# Designing an antibody Fv against MntR

The target is the bacterial transcriptional regulator MntR.

Target sequence: MFESGEMYLETILILKKRNSLVRSIDIATELNFSKPSVSRAVGILKDDGYITVDASGAIELTDTGKEVAKYVYEKHKTLTQFFIEIAKVSPETAEEDACRIEHVISDETFQSLKRILEEKKI

Starting Fv, numbered sequentially along each chain: VH: QVQLQESGPGLVKPSETLSVTCTVSGGSSSFISKSWGWIRQPPGKGLEWIGSIDGTGSTSYNPSLKSRVTISVDTSKNQFSLKLSSVTAADTAVYYCARVIVLNHDLDGGPDPGWFYHWGQGTLVTVSS VL: DIQMTQSPSTLSASVGDSVTITCRASQSVGDDLAWYQQKPGKAPKLLIYKADLLNSGVPSRFSGSGSGTEFTLTISSLQPDDFATYYCQQYYSQPVTFGQGTKLEIK

Here is the predicted structure of the unmutated complex.
């Protein structure tokens, strides 16, 4: 999965919870991206089996796409929390850093950070 | 630098609906990933949480106000709004909007509780005939 | 609902003093507690979250401590800017609730 693909899937997951109907224009508006760029990304995600797009342009996550989106969302929230509680970083900086790091962090590193966060809560 | 600004009419008649809008500016990260709240303070009194909304549109309301409160979000304008119906003089207060920081987050639940990181300046709404 | 009770309601002190404000929860809130400062005609300002973590830009003379049901805010070496009303807030469970406030006045 390419890094920008994860951002699209996460955005679709969040938009679907807010609205029952999501199209490429809704993604473009949310991310402040050009319509051609969003259209290309949506095409790739569809071809790779992460989303479906019906005849009206309505987007749905496949089971595989939903699993990826949920995991990216979990990484976003867990990294943000780790940076605030453990690293003592301001909420603004923590959110920005989490948004960038969630797409590039290895699973091993993420799971280790998650364990540290869970142990500190106890 | 994130800034929050409340706007709305300063005077509302009894039994009508109080409406306040918060406009968010200056942030660099996505509005959709954040949580927002409304708090009020009657003149000379303490603070009362009214309700919160998250990026999914899910709301959580103070049970004391739940039957009268609606919070909504307009992500295209970076705004969220409060409506309080059937107001009385007891609803006279300064109304604050704020960014809520939530650490325990679950996609399947409503907004979890959190603290109020950035506050708007507040707007006084007086309920009077 | 978790009730938050602050003491004292009013506190008089002089510049240079150290003061302590107490917040008690009606049931355990862990460390899910915040402190706010409010000056007349102004919005509250976050001072402390997670009971003892200082918000960015808040002077180090402010400190928080406690867990469970009893919490304190300590202000060492009071400055003129510190005379305000202080509120605690739990965020352990909905509805989030505030203490009734402590007014810190200049002696």
């Amino acid at each position: 999965m390419f890094e920008s693909g994860e951002m699209y899937l996460e955005t679709i997951l969040i938009l679907k919870k807010r609205n029952s109907l999501v199209r490429s224009i809704d993604i473009a508006t949310e991310l402040n991206f050009s319509k051609p760029s969003v259209s290309r990304a949506v095409g790739i995600l569809k071809d790779d089996g992460y989303i479906t797009v019906d005849a009206s342009g309505a987007i749905e996550l496949t089971d595989t796409g939903k699993e990826v989106a949920k995991y990216v969302y979990e990484k976003h929230k867990t990294l943000t929390q780790f940076f605030i509680e453990i690293a003592k970083v301001s909420p603004e900086t923590a959110e920005e850093d989490a948004c960038r790091i969630e797409h590039v962090i290895s699973d091993e590193t993420f799971q280790s950070l998650k364990r540290i966060l869970e142990e500190k809560k106890i | 630098q994130v800034q929050l600004q409340e706007s709305g009419p300063g005077l509302v008649k009894p039994s009508e609906t109080l409406s306040v809008t918060c406009t968010v500016s200056g942030g660099s990260s996505s509005f959709i990933s954040k949580s927002w709240g409304w708090i009020r303070q009657p003149p000379g009194k303490g603070l009362e949480w009214i309700g919160s909304i998250d990026g999914t549109g899910s709301t959580s309301y103070n049970p004391s106000l739940k039957s009268r409160v609606t919070i909504s979000v307009d992500t295209s304008k970076n705004q969220f709004s409060l409506k309080l119906s059937s107001v009385t003089a007891a609803d006279t207060a300064v109304y604050y909007c704020a960014r809520v920081i939530v650490l325990n987050h679950d996609l399947d639940g409503g907004p979890d509780p959190g603290w109020f990181y950035h506050w708007g300046q507040g707007t006084l709404v007086t309920v009077s005939s | 609902d978790i009730q938050m009770t602050q003491s004292p309601s009013t506190l008089s002190a002089s510049v240079g003093d150290s003061v302590t404000i107490t917040c008690r929860a009606s049931q355990s809130v862990g460390d899910d507690l915040a402190w706010y400062q409010q000056k007349p005609g102004k919005a509250p300002k976050l001072l402390i979250y997670k009971a003892d973590l200082l918000n960015s830009g808040v002077p180090s003379r402010f400190s928080g401590s406690g867990s469970g049901t009893e919490f304190t805010l300590t202000i060492s070496s009071l400055q003129p800017d510190d005379f305000a009303t202080y509120y605690c807030q739990q965020y352990y469970s909905q509805p989030v609730t505030f203490g009734q406030g402590t007014k810190l006045e200049i002696k």

All structures and binding changes described here were predicted by computation, and none was confirmed experimentally.

## Trial 1: VH Asn104Glu

With VH Asn104Glu in CDR-H3, the design ranked level with the starting template. Asn104 had hydrogen-bonded to target Lys121, whereas glutamate found no lasting partner. That bond apparently contributed little, and the template was unchanged.

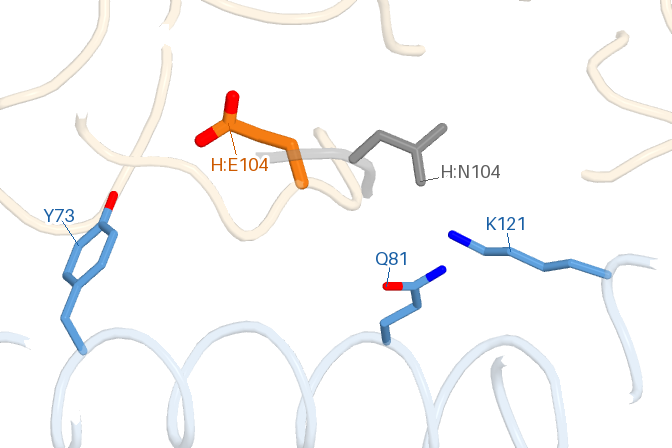
VH Asn104Glu near target Tyr73, Gln81 and Lys121, with the old side chain gray, the new one orange and target residues blue. Throughout, dashed lines are the polar contacts of just the one model drawn; only those that persist from model to model count as bonds in the text.

## Trial 2: VH Gly57Thr/Tyr117Ala

VH Gly57Thr/Tyr117Ala ranked lower and was dropped. Gly57 in CDR-H2 had grazed target Arg18, and Tyr117 in CDR-H3 had rested against target Pro91. The mutant could not be placed reliably on the target, so its contacts are unknown. Losing the ring against proline or restricting the glycine's backbone could each have been responsible.

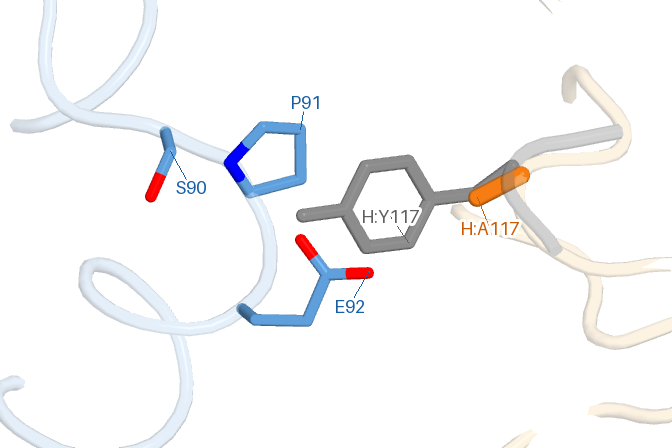
VH Tyr117Ala beside target Ser90, Pro91 and Glu92.

## Trial 3: VH Ser30Leu/Leu103Ile

VH Ser30Leu/Leu103Ile left the ranking essentially unchanged and was not kept. In CDR-H1, leucine gave up Ser30's hydrogen bond to target Glu30 and only brushed that residue. In CDR-H3, isoleucine lay against target Gln81 and Glu85 as leucine had, suggesting that either aliphatic shape fits there.

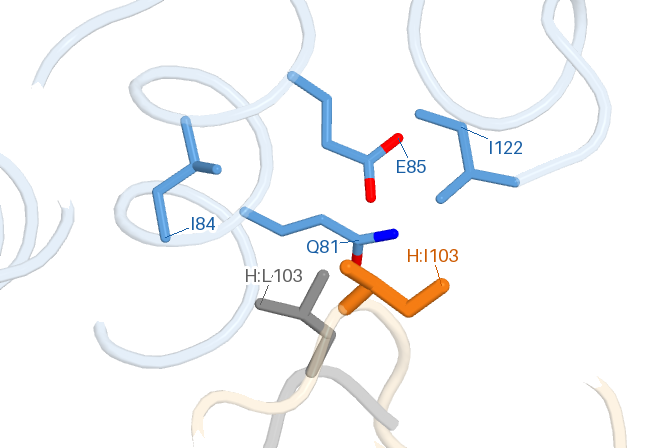
VH Leu103Ile with target Gln81, Ile84, Glu85 and Ile122.

## Trial 4: VH Ser33Tyr

VH Ser33Tyr in CDR-H1 ranked far higher and became the template. Serine had scarcely reached target Lys77. Tyrosine packed against target Glu10, Tyr73 and His76 and hydrogen-bonded to Glu10 and Glu102. Its ring probably filled empty space between helices while its hydroxyl suited the acidic groups.

Elsewhere, VH Thr75 and the backbone of VH Phe31 gained hydrogen bonds to target Glu30, and VH Thr56 settled against target Ile14.

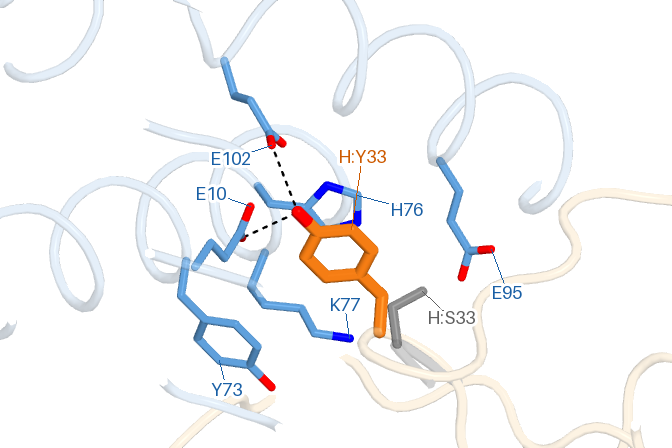
VH Ser33Tyr among target Glu10, Tyr73, His76, Lys77, Glu95 and Glu102.

## Trial 5: VH Lys34Gly/Asn104Lys

Combining VH Lys34Gly/Asn104Lys gave a lower rank, so the template stayed. Position 34 in CDR-H1 had no persistent target contact before or after, and Lys104 lost asparagine's glancing contacts with target Gln81 and Lys121. Hydrogen bonds also disappeared from VH Tyr33 to target Glu102, and from VH Phe31 and Thr75 to target Glu30, hinting at a disturbed CDR-H1.

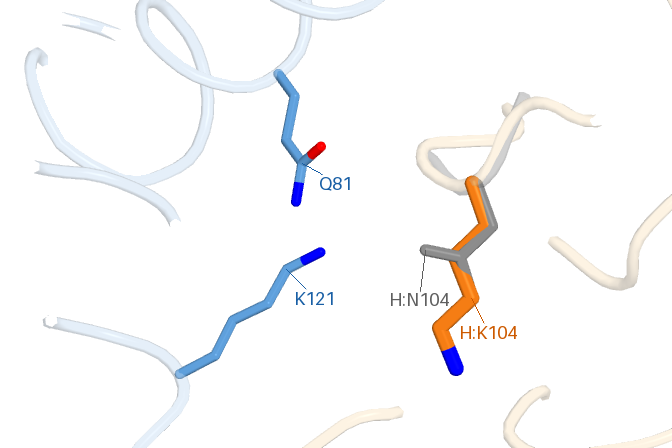
VH Asn104Lys near target Gln81 and Lys121.

## Trial 6: VH Ile32Ser

VH Ile32Ser in CDR-H1 ranked below the template and was discarded. Isoleucine had nestled against target Ile14 and Glu30, while serine hydrogen-bonded to Arg18 and Glu30. VH Thr56 lost its contact with target Ile14, and the bonds from VH Phe31 to target Glu30 and VH Tyr33 to target Glu102 broke. The new polar contacts seemingly could not replace the nonpolar packing.

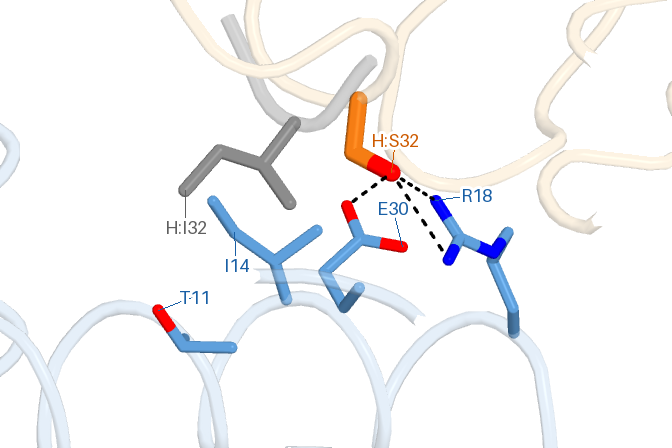
VH Ile32Ser with target Thr11, Ile14, Arg18 and Glu30.

## Trial 7: VH Lys34Gly

On its own, VH Lys34Gly ranked lower and was rejected, so it could account for trial 5. Neither residue held onto the target, yet VH Ser30, Phe31 and Tyr33 lost hydrogen bonds to target Glu30 or Glu102. New contacts, including VH Asn104 with target Gln81, did not compensate. Glycine may have loosened the loop that presents Tyr33.

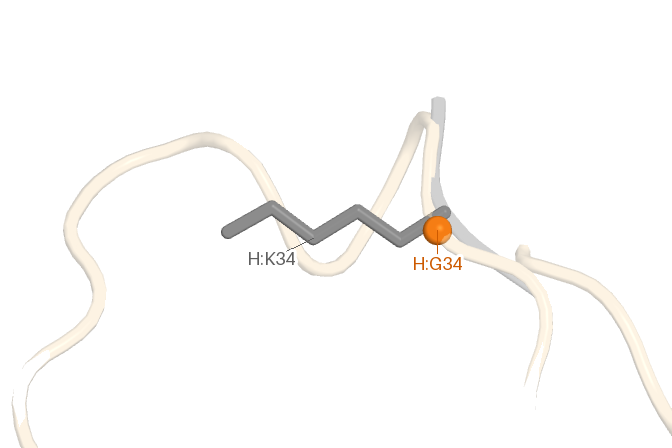
VH Lys34Gly, with no target residue close enough to be drawn.

## Trial 8: VH Asn104Lys/Gly110Pro

The CDR-H3 pair VH Asn104Lys/Gly110Pro ranked higher, and both mutations entered the template. Lys104 only skimmed target Lys121, much as asparagine had, and position 110 remained without a stable contact. However, VL Lys50 in CDR-L2 gained a salt bridge to target Glu85. Proline may have stiffened CDR-H3 in a useful shape, but neither mutation was tested alone.

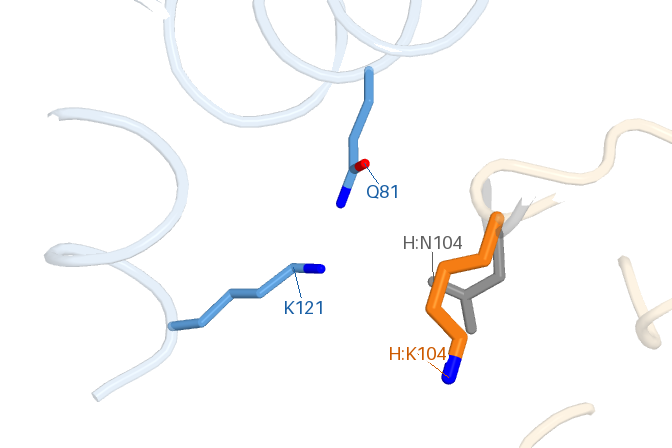
VH Asn104Lys alongside target Gln81 and Lys121.

## Trial 9: VH Ile32Leu/Tyr33Trp

VH Ile32Leu/Tyr33Trp lowered the rank and was set aside. Leucine kept target Ile14 and Glu30 and added Thr11. Tryptophan retained the packing with target Glu10, Tyr73 and His76 and reached Ile14, but lacked tyrosine's hydrogen bonds to Glu10 and Glu102. Backbone bonds from VH Phe31 to target Glu30 and VH Val102 to target Lys77 also went. The missing hydroxyl is a plausible cause, though leucine may share the blame.

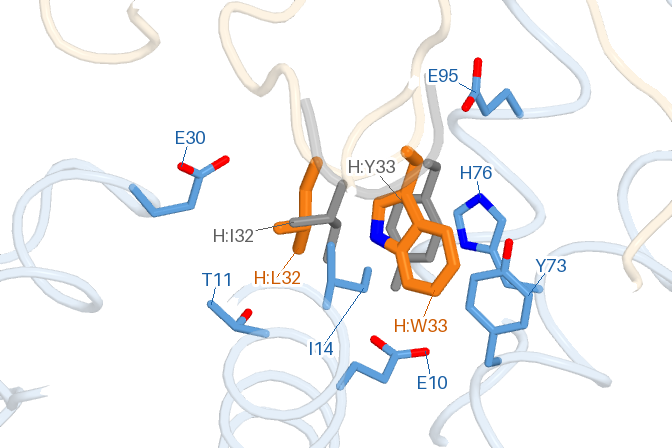
VH Ile32Leu/Tyr33Trp amid target Glu10, Thr11, Ile14, Glu30, Tyr73, His76 and Glu95.

## Trial 10: VH Ile101Leu and VL Tyr49Leu

Together, VH Ile101Leu and VL Tyr49Leu ranked lower, leaving the template in place. Ile101 in CDR-H3 and Tyr49 in the VL framework had both leaned on target Pro91. Leu101 shifted to target Glu95, and Leu49 made only faint contact with target Ile84. Uncovering the nonpolar proline ring probably hurt, although the mutations' effects cannot be separated.

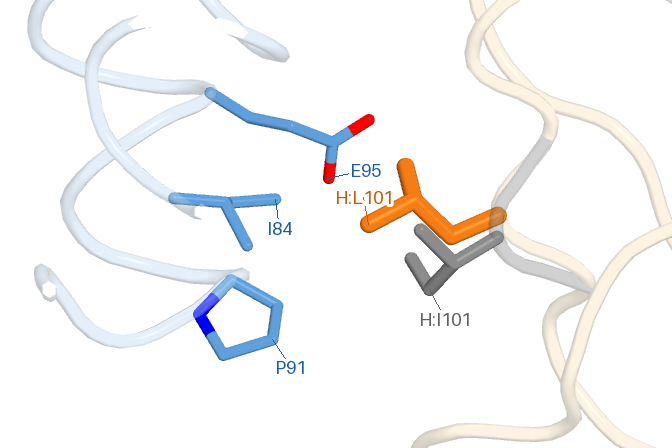
VH Ile101Leu near target Ile84, Pro91 and Glu95.

## Trial 11: VH Tyr33Asn/Leu103Ser

For VH Tyr33Asn/Leu103Ser the rank was lower, and neither mutation was retained. Asn33 still touched target His76 and made a backbone hydrogen bond to Lys77, but no longer engaged Glu10, Tyr73 or Glu102. Ser103 traded leucine's packing along target Gln81, Ile84 and Glu85 for a backbone bond to Gln81. Both smaller, polar residues likely left too much surface uncovered.

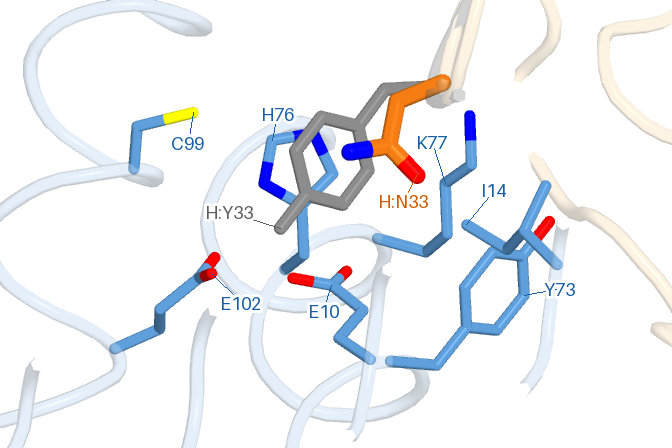
VH Tyr33Asn with target Glu10, Ile14, Tyr73, His76, Lys77, Cys99 and Glu102.

## Trial 12: VH Tyr33Ser

The reversion VH Tyr33Ser ranked far lower, and the template kept its tyrosine. Serine lost all of tyrosine's contacts and merely grazed target Glu95. The VH Phe31 bond to target Glu30 and the VH Thr56 contact with target Ile14 vanished too. This mirrored trial 4, supporting Tyr33 as an anchor.

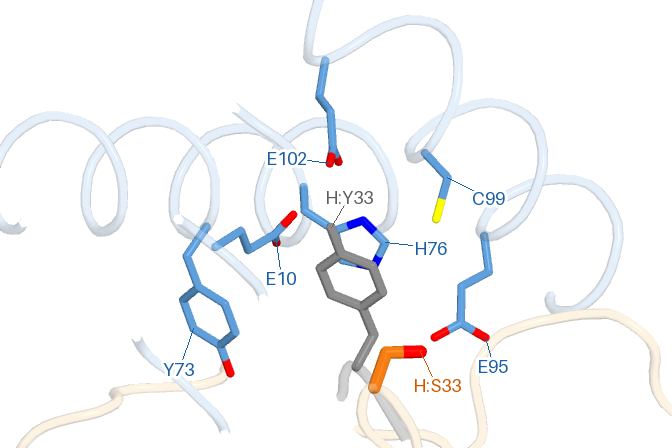
VH Tyr33Ser among target Glu10, Tyr73, His76, Glu95, Cys99 and Glu102.

## Trial 13: VH Leu107Glu

VH Leu107Glu in CDR-H3 ranked lower and was not adopted. Leucine had covered target Leu13, Ile14, Lys17 and Tyr73. Glutamate made only marginal contact with Lys17 and Lys70, without a salt bridge. Despite those lysines, this patch appears to prefer a hydrophobic partner.

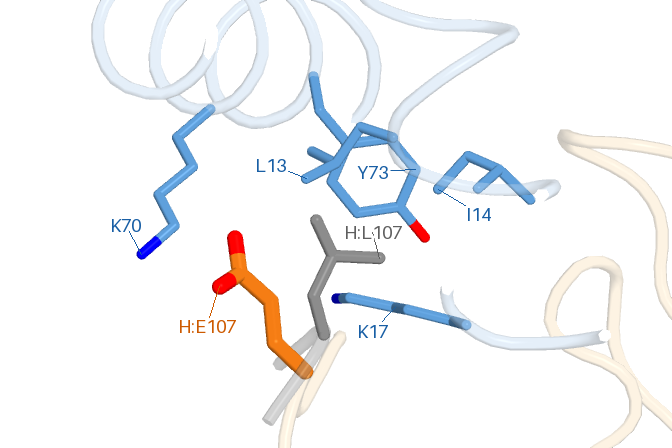
VH Leu107Glu beside target Leu13, Ile14, Lys17, Lys70 and Tyr73.

## Trial 14: VH Phe31Trp/Arg99Asp

With VH Phe31Trp/Arg99Asp, the design ranked higher and replaced the template. Trp31 in CDR-H1 preserved phenylalanine's backbone hydrogen bond to target Glu30. Asp99 in CDR-H3 lost arginine's salt bridge to target Glu95 and found no regular partner. VH Ile32 gained contact with target Glu10, while VH Thr75 lost its bond to target Glu30. These contacts do not explain the gain, and neither mutation can be credited alone.

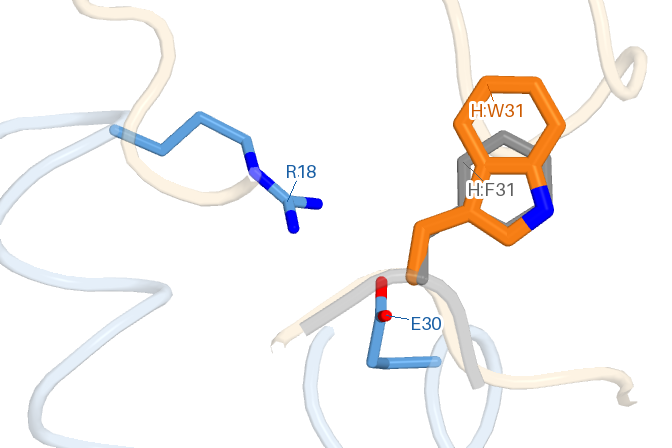
VH Phe31Trp near target Arg18 and Glu30.

## The final design and what MntR wants

The best design carried VH Phe31Trp/Ser33Tyr/Arg99Asp/Asn104Lys/Gly110Pro. It ranked far higher than the start, with a confidently predicted interface.

Final sequence: VH: QVQLQESGPGLVKPSETLSVTCTVSGGSSSWIYKSWGWIRQPPGKGLEWIGSIDGTGSTSYNPSLKSRVTISVDTSKNQFSLKLSSVTAADTAVYYCADVIVLKHDLDGPPDPGWFYHWGQGTLVTVSS VL: DIQMTQSPSTLSASVGDSVTITCRASQSVGDDLAWYQQKPGKAPKLLIYKADLLNSGVPSRFSGSGSGTEFTLTISSLQPDDFATYYCQQYYSQPVTFGQGTKLEIK

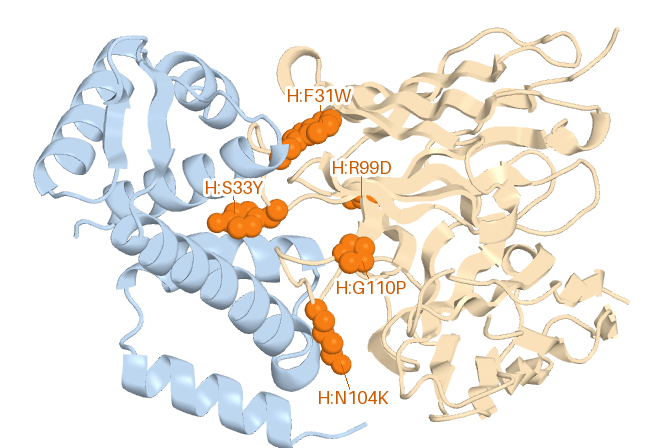
The final complex, with the target pale blue, the binder pale orange and side chains that differ from the start as orange spheres.

Above all, the predictions favor tyrosine at VH 33, combining a ring against target Tyr73 and His76 with hydrogen bonds to Glu10 and Glu102. They also favor hydrophobic side chains at VH 32 and 107 around target Ile14, and leucine or isoleucine at VH 103 along target Gln81 and Glu85. VH Ile101, VH Tyr117 and VL Tyr49 seem worth keeping around target Pro91, though each was changed only in combination.

The final model has salt bridges from VH Asp108 to target Lys17 and VL Lys50 to target Glu85, but neither was tested directly. Predicted binding suffered with serine at VH 32 or 33, glutamate at VH 107 and glycine at VH 34. The models therefore argue against trading snug packing for polar contacts, or adding flexibility next to the tyrosine anchor.